Student: How does a small protein grip a site where greasy side chains lie among charged and polar ones? My target is Mini-ribonuclease 3 from unclassified Lachnospiraceae, and my design is a 68-residue minibinder.

Target: MEESRLRTYSPQTLAFLGDAVYSMHIRDYVVRTANCAAHKLHSKTIRYVSAKAQAQAIDAMREQLTEEEEDIFRRGMNTKTANSAKNASLEDYHKATGFEALVGWLHLKGEDERIVELVEKAIEINGKI

Starting design: SYAEEVLRFLENFDDQSIRDAAKAFRQYLRGELSKEEFIEILFEKLHYAESRKAQAFAYEKIMELLNQ

The two are predicted to dock like this:
């Protein structure tokens, strides 16, 4: 996708897309690793796609982001919140939204190898099954 | 308060099913619903959540508040 067009997407739109992209990669990992009953696949998937899990993953890899990637993450994290609340679990949700905005942005750029790299790091941080 | 902050966050969620779950929780807190009636509504609304992340978050937060 052309860079000028890519800049027109809101962080919320990027996170909307990134939620699906990230979930797809996680489900691919879960299925390949643990061929089990469907309800167990769902519970294993939550280990990685919960707000807490994504927040932990992005916190651990944040220094490995490029300047441009950090900018997208920060914009997604701060979407529609000016609230200074120091509630850790709400902060986790904002971080997860920022991470998904980054994934959505990378997807629209066609940076598939970078997405795989970040997903592999997130799986290691949240723990391989 | 923590509970009020969490409820306002959920009531302004992008996902309508999650907003509805939060409104039902306020009805429960006001004594308009039994615990069993609320849990039934919660399962119904979360079933239609648009993402696993949103569903898991809303469930976790509401259950945390319910058990206080």
């Amino acid at each position: 996708m052309e860079e000028s067009r890519l800049r027109t997407y809101s962080p919320q739109t990027l996170a909307f897309l990134g939620d699906a992209v990230y979930s797809m990669h996680i489900r691919d990992y879960v299925v390949r690793t643990a061929n089990c009953a469907a309800h167990k696949l769902h519970s294993k998937t939550i280990r990685y796609v919960s707000a807490k899990a994504q927040a932990q993953a992005i916190d651990a890899m944040r220094e490995q982001l490029t300047e441009e990637e950090e900018d997208i993450f920060r914009r997604g994290m701060n979407t529609k919140t000016a609230n200074s609340a120091k509630n850790a679990s709400l902060e986790d949700y904002h971080k997860a939204t920022g991470f998904e905005a980054l994934v959505g942005w990378l997807h629209l750029k066609g940076e598939d190898e970078r997405i795989v790299e970040l997903v592999e790091k997130a799986i290691e941080i949240n723990g391989k099954i | 308060s923590y509970a009020e902050e969490v409820l306002r966050f959920l009531e302004n969620f992008d996902d309508q099913s999650i907003r509805d779950a939060a409104k039902a929780f306020r009805q429960y807190l006001r004594g308009e619903l039994s615990k069993e009636e609320f849990i039934e509504i919660l399962f119904e609304k979360l079933h239609y959540a648009e993402s696993r992340k949103a569903q898991a978050f809303a469930y976790e937060k509401i259950m945390e508040l319910l058990n206080q």

Tutor: It has to cover nonpolar surface without stranding polar groups away from water or a partner. The binder approaches this mostly helical site with helices 1 and 4. All the structures and binding effects here are computed, not measured.

Student: The binder's loop residue Phe13 rests against target Tyr93. If we mutate phenylalanine 13 to methionine, should we expect improvement?

Tutor: Yes, improvement is expected, and this becomes the running best. Met13 still meets Tyr93, though binder Glu5 loses target Leu90. A flexible side chain may fit the ring more comfortably.

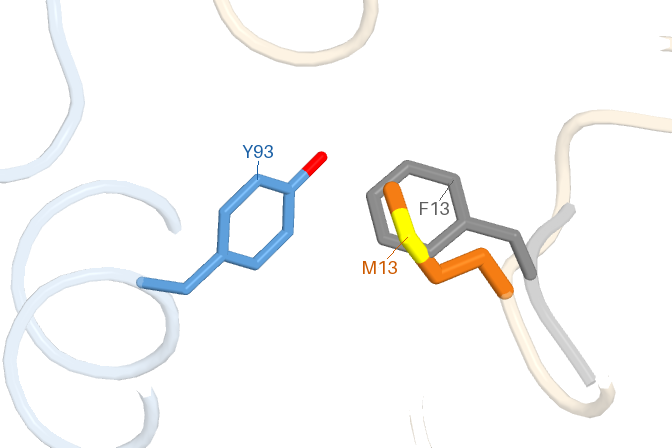
Phenylalanine 13 to methionine beside target Tyr93, with the old side chain gray, the new orange and target residues blue. Dashes in these pictures mark polar contacts in a single prediction; the description keeps to bonds found in a majority of the models.

Student: Binder Lys61, in helix 4, hydrogen-bonds to target Ser89. Does lysine 61 to proline outperform the running best?

Tutor: No, it is predicted to underperform badly, with no reliable placement on the target. Proline cannot make that bond and probably disrupts the helix.

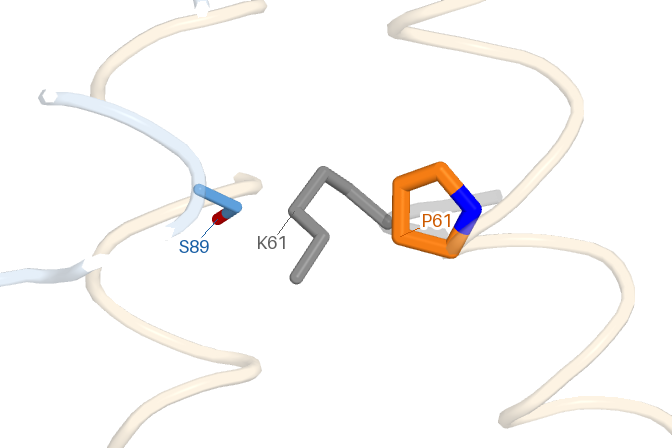
Lysine 61 to proline, with target Ser89.

Student: Binder Phe57, also in helix 4, lies against target Ser89, Leu90 and Tyr93. Give me a call on phenylalanine 57 to valine: keep, cut or indifferent?

Tutor: Cut; predicted binding worsens greatly, and the bound arrangement becomes uncertain. Valine is probably too short to replace the ring.

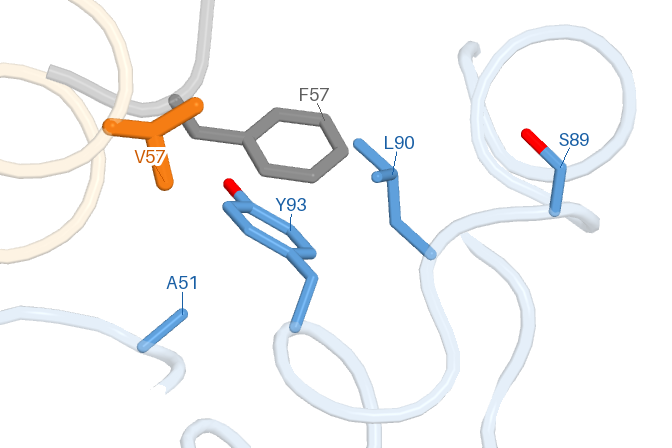
Phenylalanine 57 to valine, with target Ala51, Ser89, Leu90 and Tyr93.

Student: Binder Arg52, in helix 4, touches target His42 and Ile46 and hydrogen-bonds to the histidine. Does binding get better or worse with arginine 52 to glutamine?

Tutor: Neither, by prediction, so arginine stays. Gln52 contacts target Ile46 and Val49. Binder Glu5 regains target Leu90 and binder Ser51 bonds to target Asp19, while binder Phe57 loses target Ser89. The gains and losses may cancel.

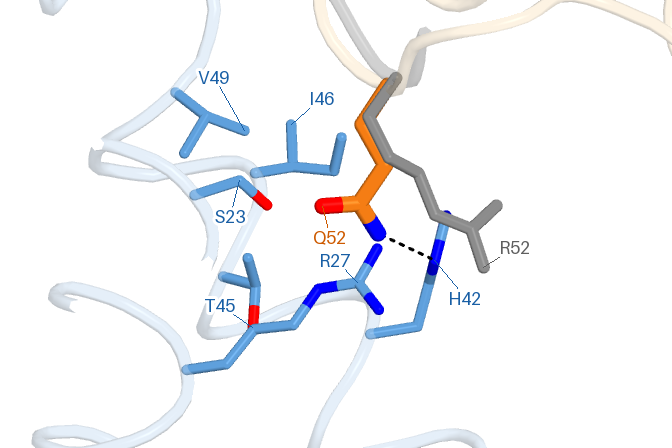
Arginine 52 to glutamine, with target Arg27, His42, Ile46 and Val49.

Student: Next door, binder Lys53 fits against target Ala51, Tyr93 and Glu100, forming a salt bridge with the glutamate. Should we expect lysine 53 to histidine to help?

Tutor: No, expect a steep decline, with no dependable model of the complex. Histidine is shorter and mostly neutral, so it likely forfeits the salt bridge.

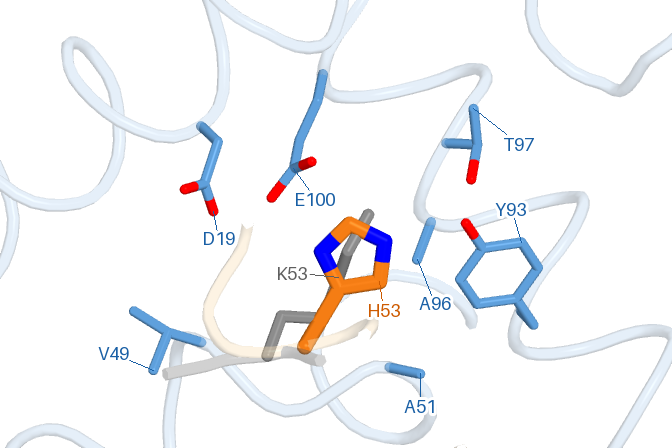
Lysine 53 to histidine, with target Ala51, Tyr93, Thr97 and Glu100.

Student: At that same salt bridge, does lysine 53 to tyrosine beat the running best?

Tutor: No, it is predicted to fall far short, and its placement is unclear. Tyrosine has reach, but a bulky, uncharged ring seems a poor partner for target Glu100.

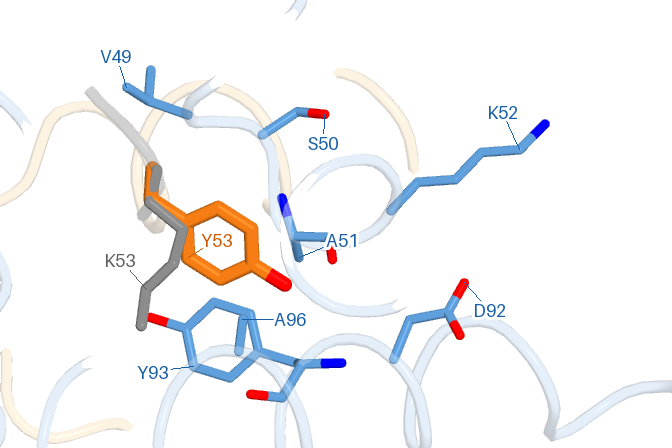
Lysine 53 to tyrosine, laid onto the earlier design's pose, with target Val49, Ala51, Tyr93 and Ala96.

Student: In helix 1, binder Phe9 nestles against target Leu90, Tyr93 and His94. What is your call on phenylalanine 9 to isoleucine?

Tutor: Cut; modelled binding is much worse, and no trustworthy arrangement emerges. A branched side chain probably cannot cover this patch as a flat ring does.

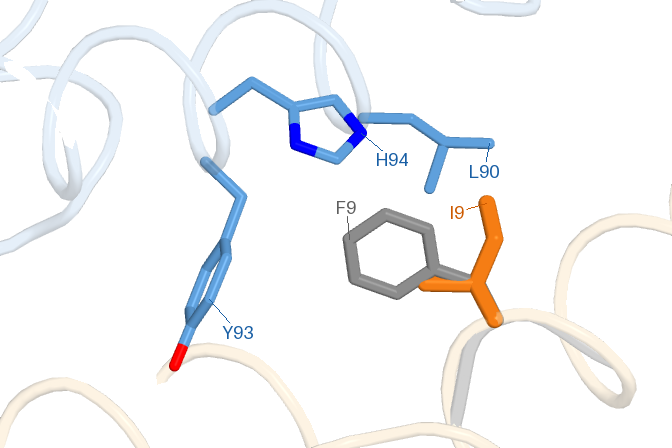
Phenylalanine 9 to isoleucine, laid onto the earlier design's pose, with target Leu90, Tyr93 and His94.

Student: Back to the binder ring on target Ser89, Leu90 and Tyr93. Is phenylalanine 57 to glutamine better or worse?

Tutor: Far worse, the prediction says, with no settled fit. A polar amide is presumably a poor substitute for a broad nonpolar face.

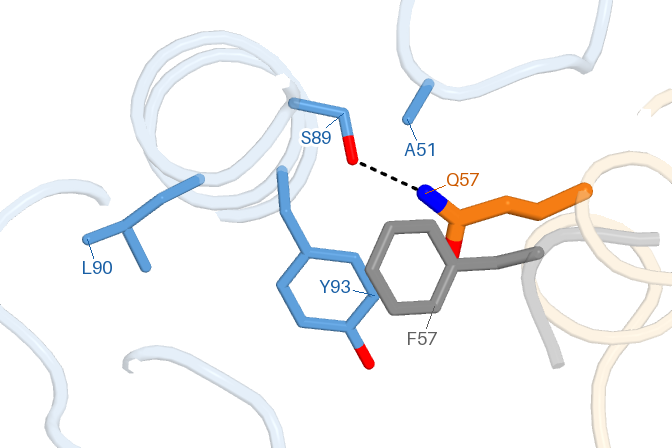
Phenylalanine 57 to glutamine, with target Ala51, Ser89, Leu90 and Tyr93.

Student: This round pairs arginine 52 to leucine with lysine 53 to glycine, replacing the binder's partners for target His42 and Glu100. Should we expect improvement?

Tutor: No, expect a large decline and an unresolved complex. Losing the lysine is a plausible cause, given its other replacements, but the pair's effects cannot be separated.

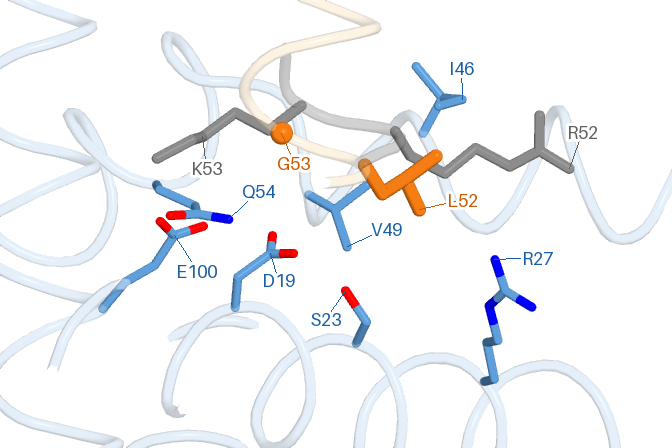
Arginine 52 to leucine and lysine 53 to glycine, with target Arg27, Ile46, Val49 and Glu100.

Student: Binder Glu40, in helix 3, makes no lasting contact with the target. Does glutamate 40 to arginine outperform the running best?

Tutor: It does in the prediction, so Arg40 is carried forward with Met13. It makes no lasting contact either, so contacts do not explain the gain.

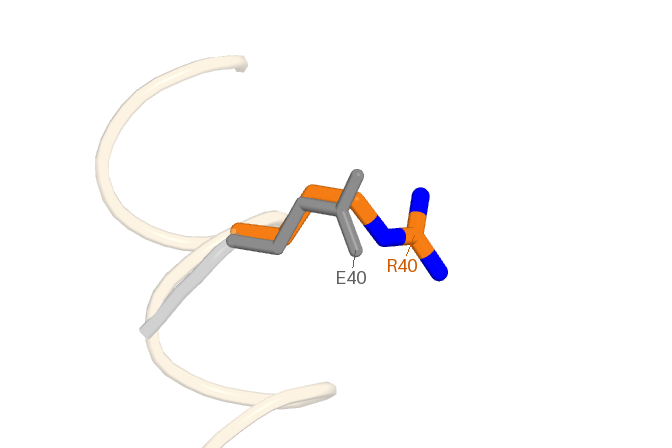
Glutamate 40 to arginine, with no target residue close enough to draw.

Student: Binder Asp14, in a loop, just grazes target Gln12. Keep, cut or indifferent on aspartate 14 to glutamine?

Tutor: Indifferent; predicted binding is flat, and aspartate stays. Gln14 sits more fully against Gln12, apparently to little benefit.

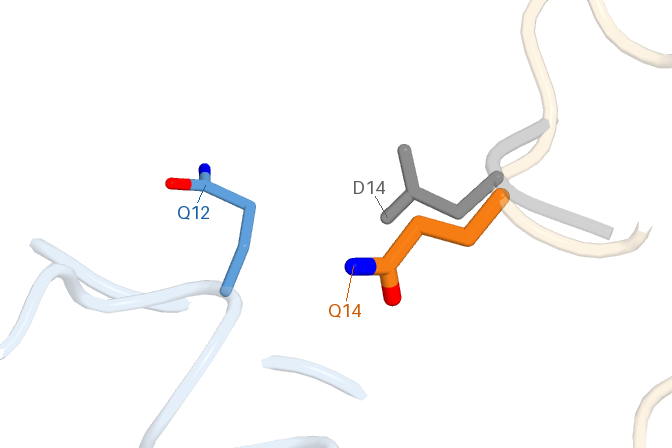
Aspartate 14 to glutamine, with target Gln12.

Student: In helix 4, binder Ala56 touches target Ile46, and binder Lys61 bonds to target Ser89. Better or worse with alanine 56 to asparagine plus lysine 61 to glutamine?

Tutor: Better, by prediction, and both join the running best. Asn56 keeps the Ile46 contact and Gln61 the Ser89 hydrogen bond. The unchanged partners offer no explanation, and neither mutation can be credited alone.

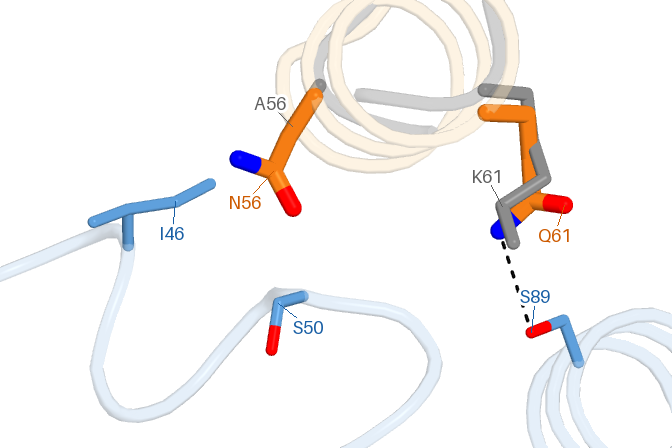
Alanine 56 to asparagine and lysine 61 to glutamine, with target Ile46, Ser50 and Ser89.

Student: Binder Phe57 still covers target Ser89, Leu90 and Tyr93. Should we expect a gain from phenylalanine 57 to leucine?

Tutor: No, expect a large decline. Leucine keeps those partners, binder Lys53 adds target Ala96, and binder Gln61 bonds to target Asn87. The contacts don't explain the drop, but alongside valine and glutamine it suggests the aromatic ring itself matters.

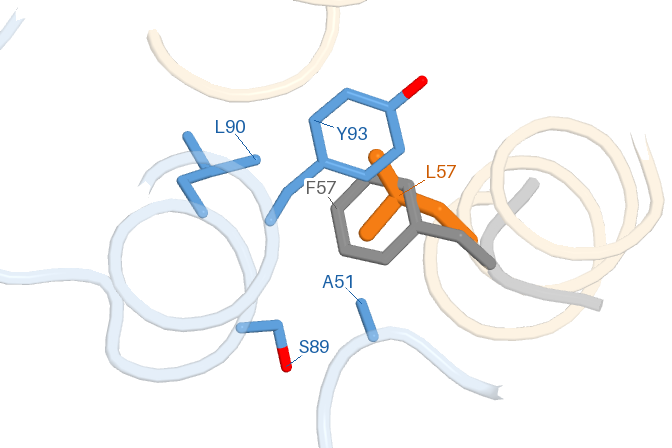
Phenylalanine 57 to leucine, with target Ala51, Ser89, Leu90 and Tyr93.

Student: The binder's loop residue Glu50 has no regular target partner. Does glutamate 50 to phenylalanine outperform the running best?

Tutor: No, it is predicted to underperform. Phe50 reaches target Phe16 and binder Lys53 gains target Ala96, but binder Arg52 loses its packing and hydrogen bond with target His42. That may be a poor trade.

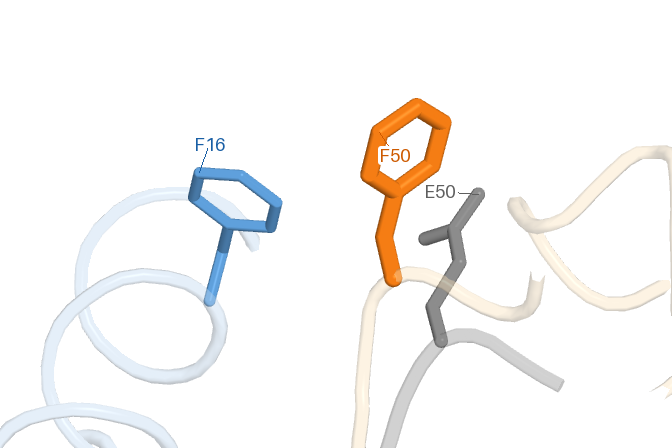
Glutamate 50 to phenylalanine, with target Phe16.

Student: Binder Ala54, in helix 4, brushes target Tyr93. Your call on alanine 54 to proline?

Tutor: Cut; computed binding worsens. Pro54 skims target Asp19 and Tyr93, the binder's Ala49 backbone bonds to target His42, and binder Lys53 gains target Ala96. However, binder Arg52 and Asn56 lose target His42 and Ile46, respectively. Proline may shift the start of the helix.

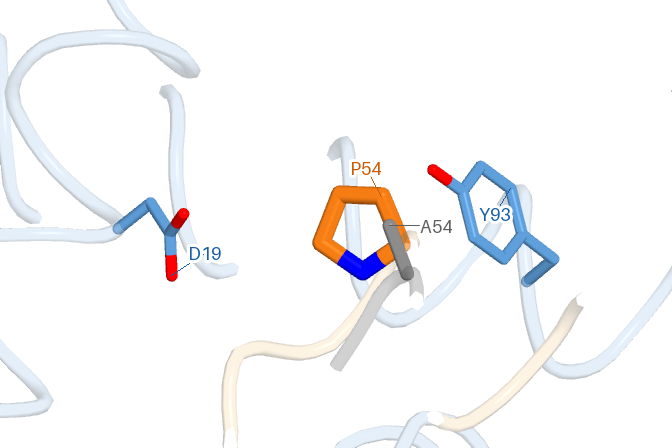
Alanine 54 to proline, with target Asp19 and Tyr93.

Student: In the running best, binder Arg52 leans on and hydrogen-bonds to target His42. Is arginine 52 to methionine better or worse?

Tutor: Better, the prediction says, and it is carried forward. Met52 lies across target His42, Thr45 and Ile46. It removes a positive charge near target Arg27, but so does glutamine, without benefit in its earlier background. Nonpolar packing is therefore the likelier reason.

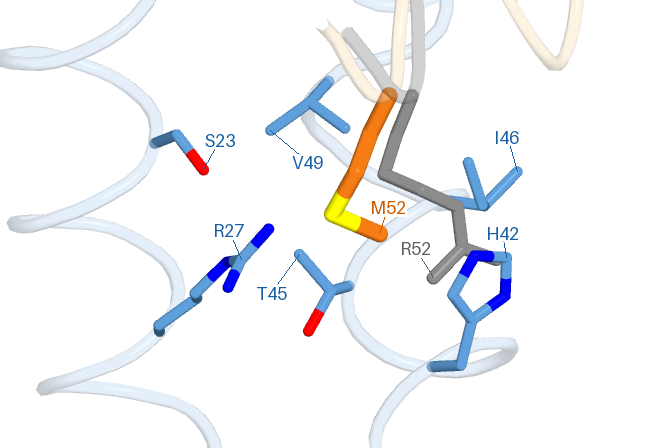
Arginine 52 to methionine, with target Arg27, His42, Thr45 and Ile46.

Student: With Met52 in place, binder Glu50 still lacks a steady partner. Should we expect glutamate 50 to phenylalanine to help now?

Tutor: No, expect a steep decline. Phe50 only grazes target His42 and Ile46, while binder Met52 loses both, along with target Thr45. The ring seems to displace a more useful neighbour.

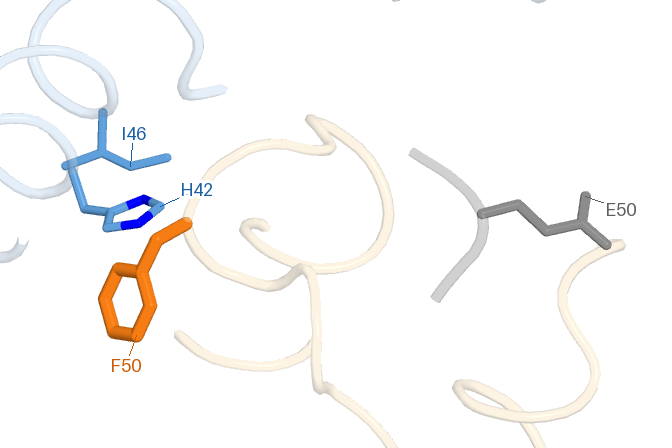
Glutamate 50 to phenylalanine, with the old binder laid onto the new pose beside target His42 and Ile46.

Student: And does alanine 54 to proline, at that light contact with target Tyr93, beat this running best?

Tutor: No, it is again predicted to underperform. Pro54 brushes target Asp19 and Tyr93. Binder Tyr2 and the Ala49 backbone bond to target Ser89 and His42, respectively, and binder Tyr48 meets target Ile46. Yet binder Met52 loses its whole patch, which probably outweighs those additions.

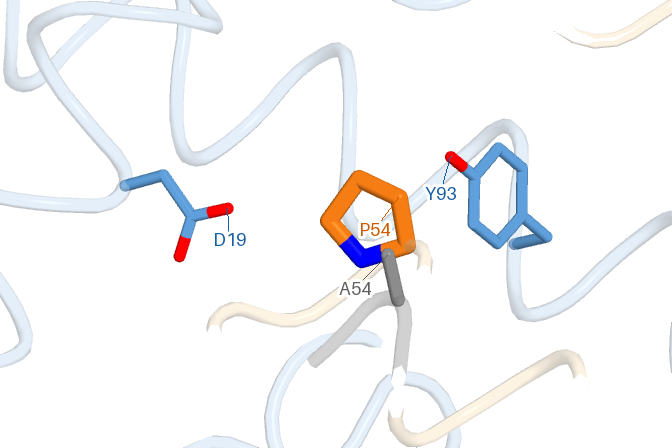
Alanine 54 to proline, beside target Asp19 and Tyr93.

Student: The binder's loop residue Ser51 lightly touches target Asp19. Keep, cut or indifferent on serine 51 to glutamate?

Tutor: Cut; predicted binding worsens greatly. Glu51 packs against target Arg27 and forms a salt bridge, but binder Met52 leaves target His42, Thr45 and Ile46. The new pairing may pull the loop out of position.

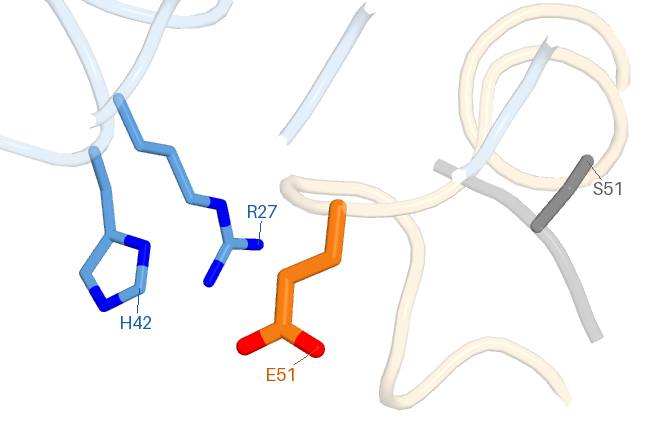
Serine 51 to glutamate, with the old binder laid onto the new pose beside target Arg27 and His42.

Student: Which design comes out best overall?

Tutor: The one carrying Met13, Arg40, Met52, Asn56 and Gln61. It is predicted to bind far better than the start, with a confidently modelled interface.

Final design: SYAEEVLRFLENMDDQSIRDAAKAFRQYLRGELSKEEFIRILFEKLHYAESMKAQNFAYEQIMELLNQ

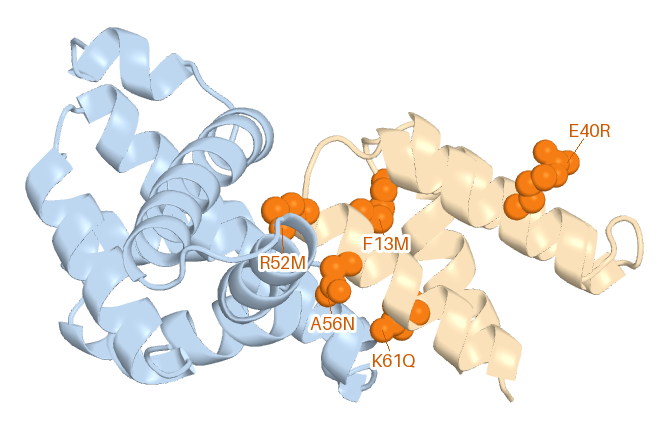
The final complex, with the target pale blue, the binder pale orange and side chains that differ from the start as orange spheres.

Student: So what does this target want from a binder?

Tutor: The predictions favor aromatic rings at binder positions 9 and 57, against target Leu90 and Tyr93, and lysine at 53, which pairs with target Glu100 and hydrogen-bonds to target Thr97. They favor flexible, nonpolar methionine at 13, on target Tyr93, and at 52, across target His42, Thr45 and Ile46. Binder Asn56 and Gln61, meeting target Ile46 and Ser89, are supported only as a pair, and binder Arg40 helps for reasons unknown.

They argue against replacing those rings or that lysine, putting proline at binder positions 54 or 61, and introducing phenylalanine at 50 or glutamate at 51. Even an attractive new contact is expected to be a bad bargain if it costs binder Met52 its place.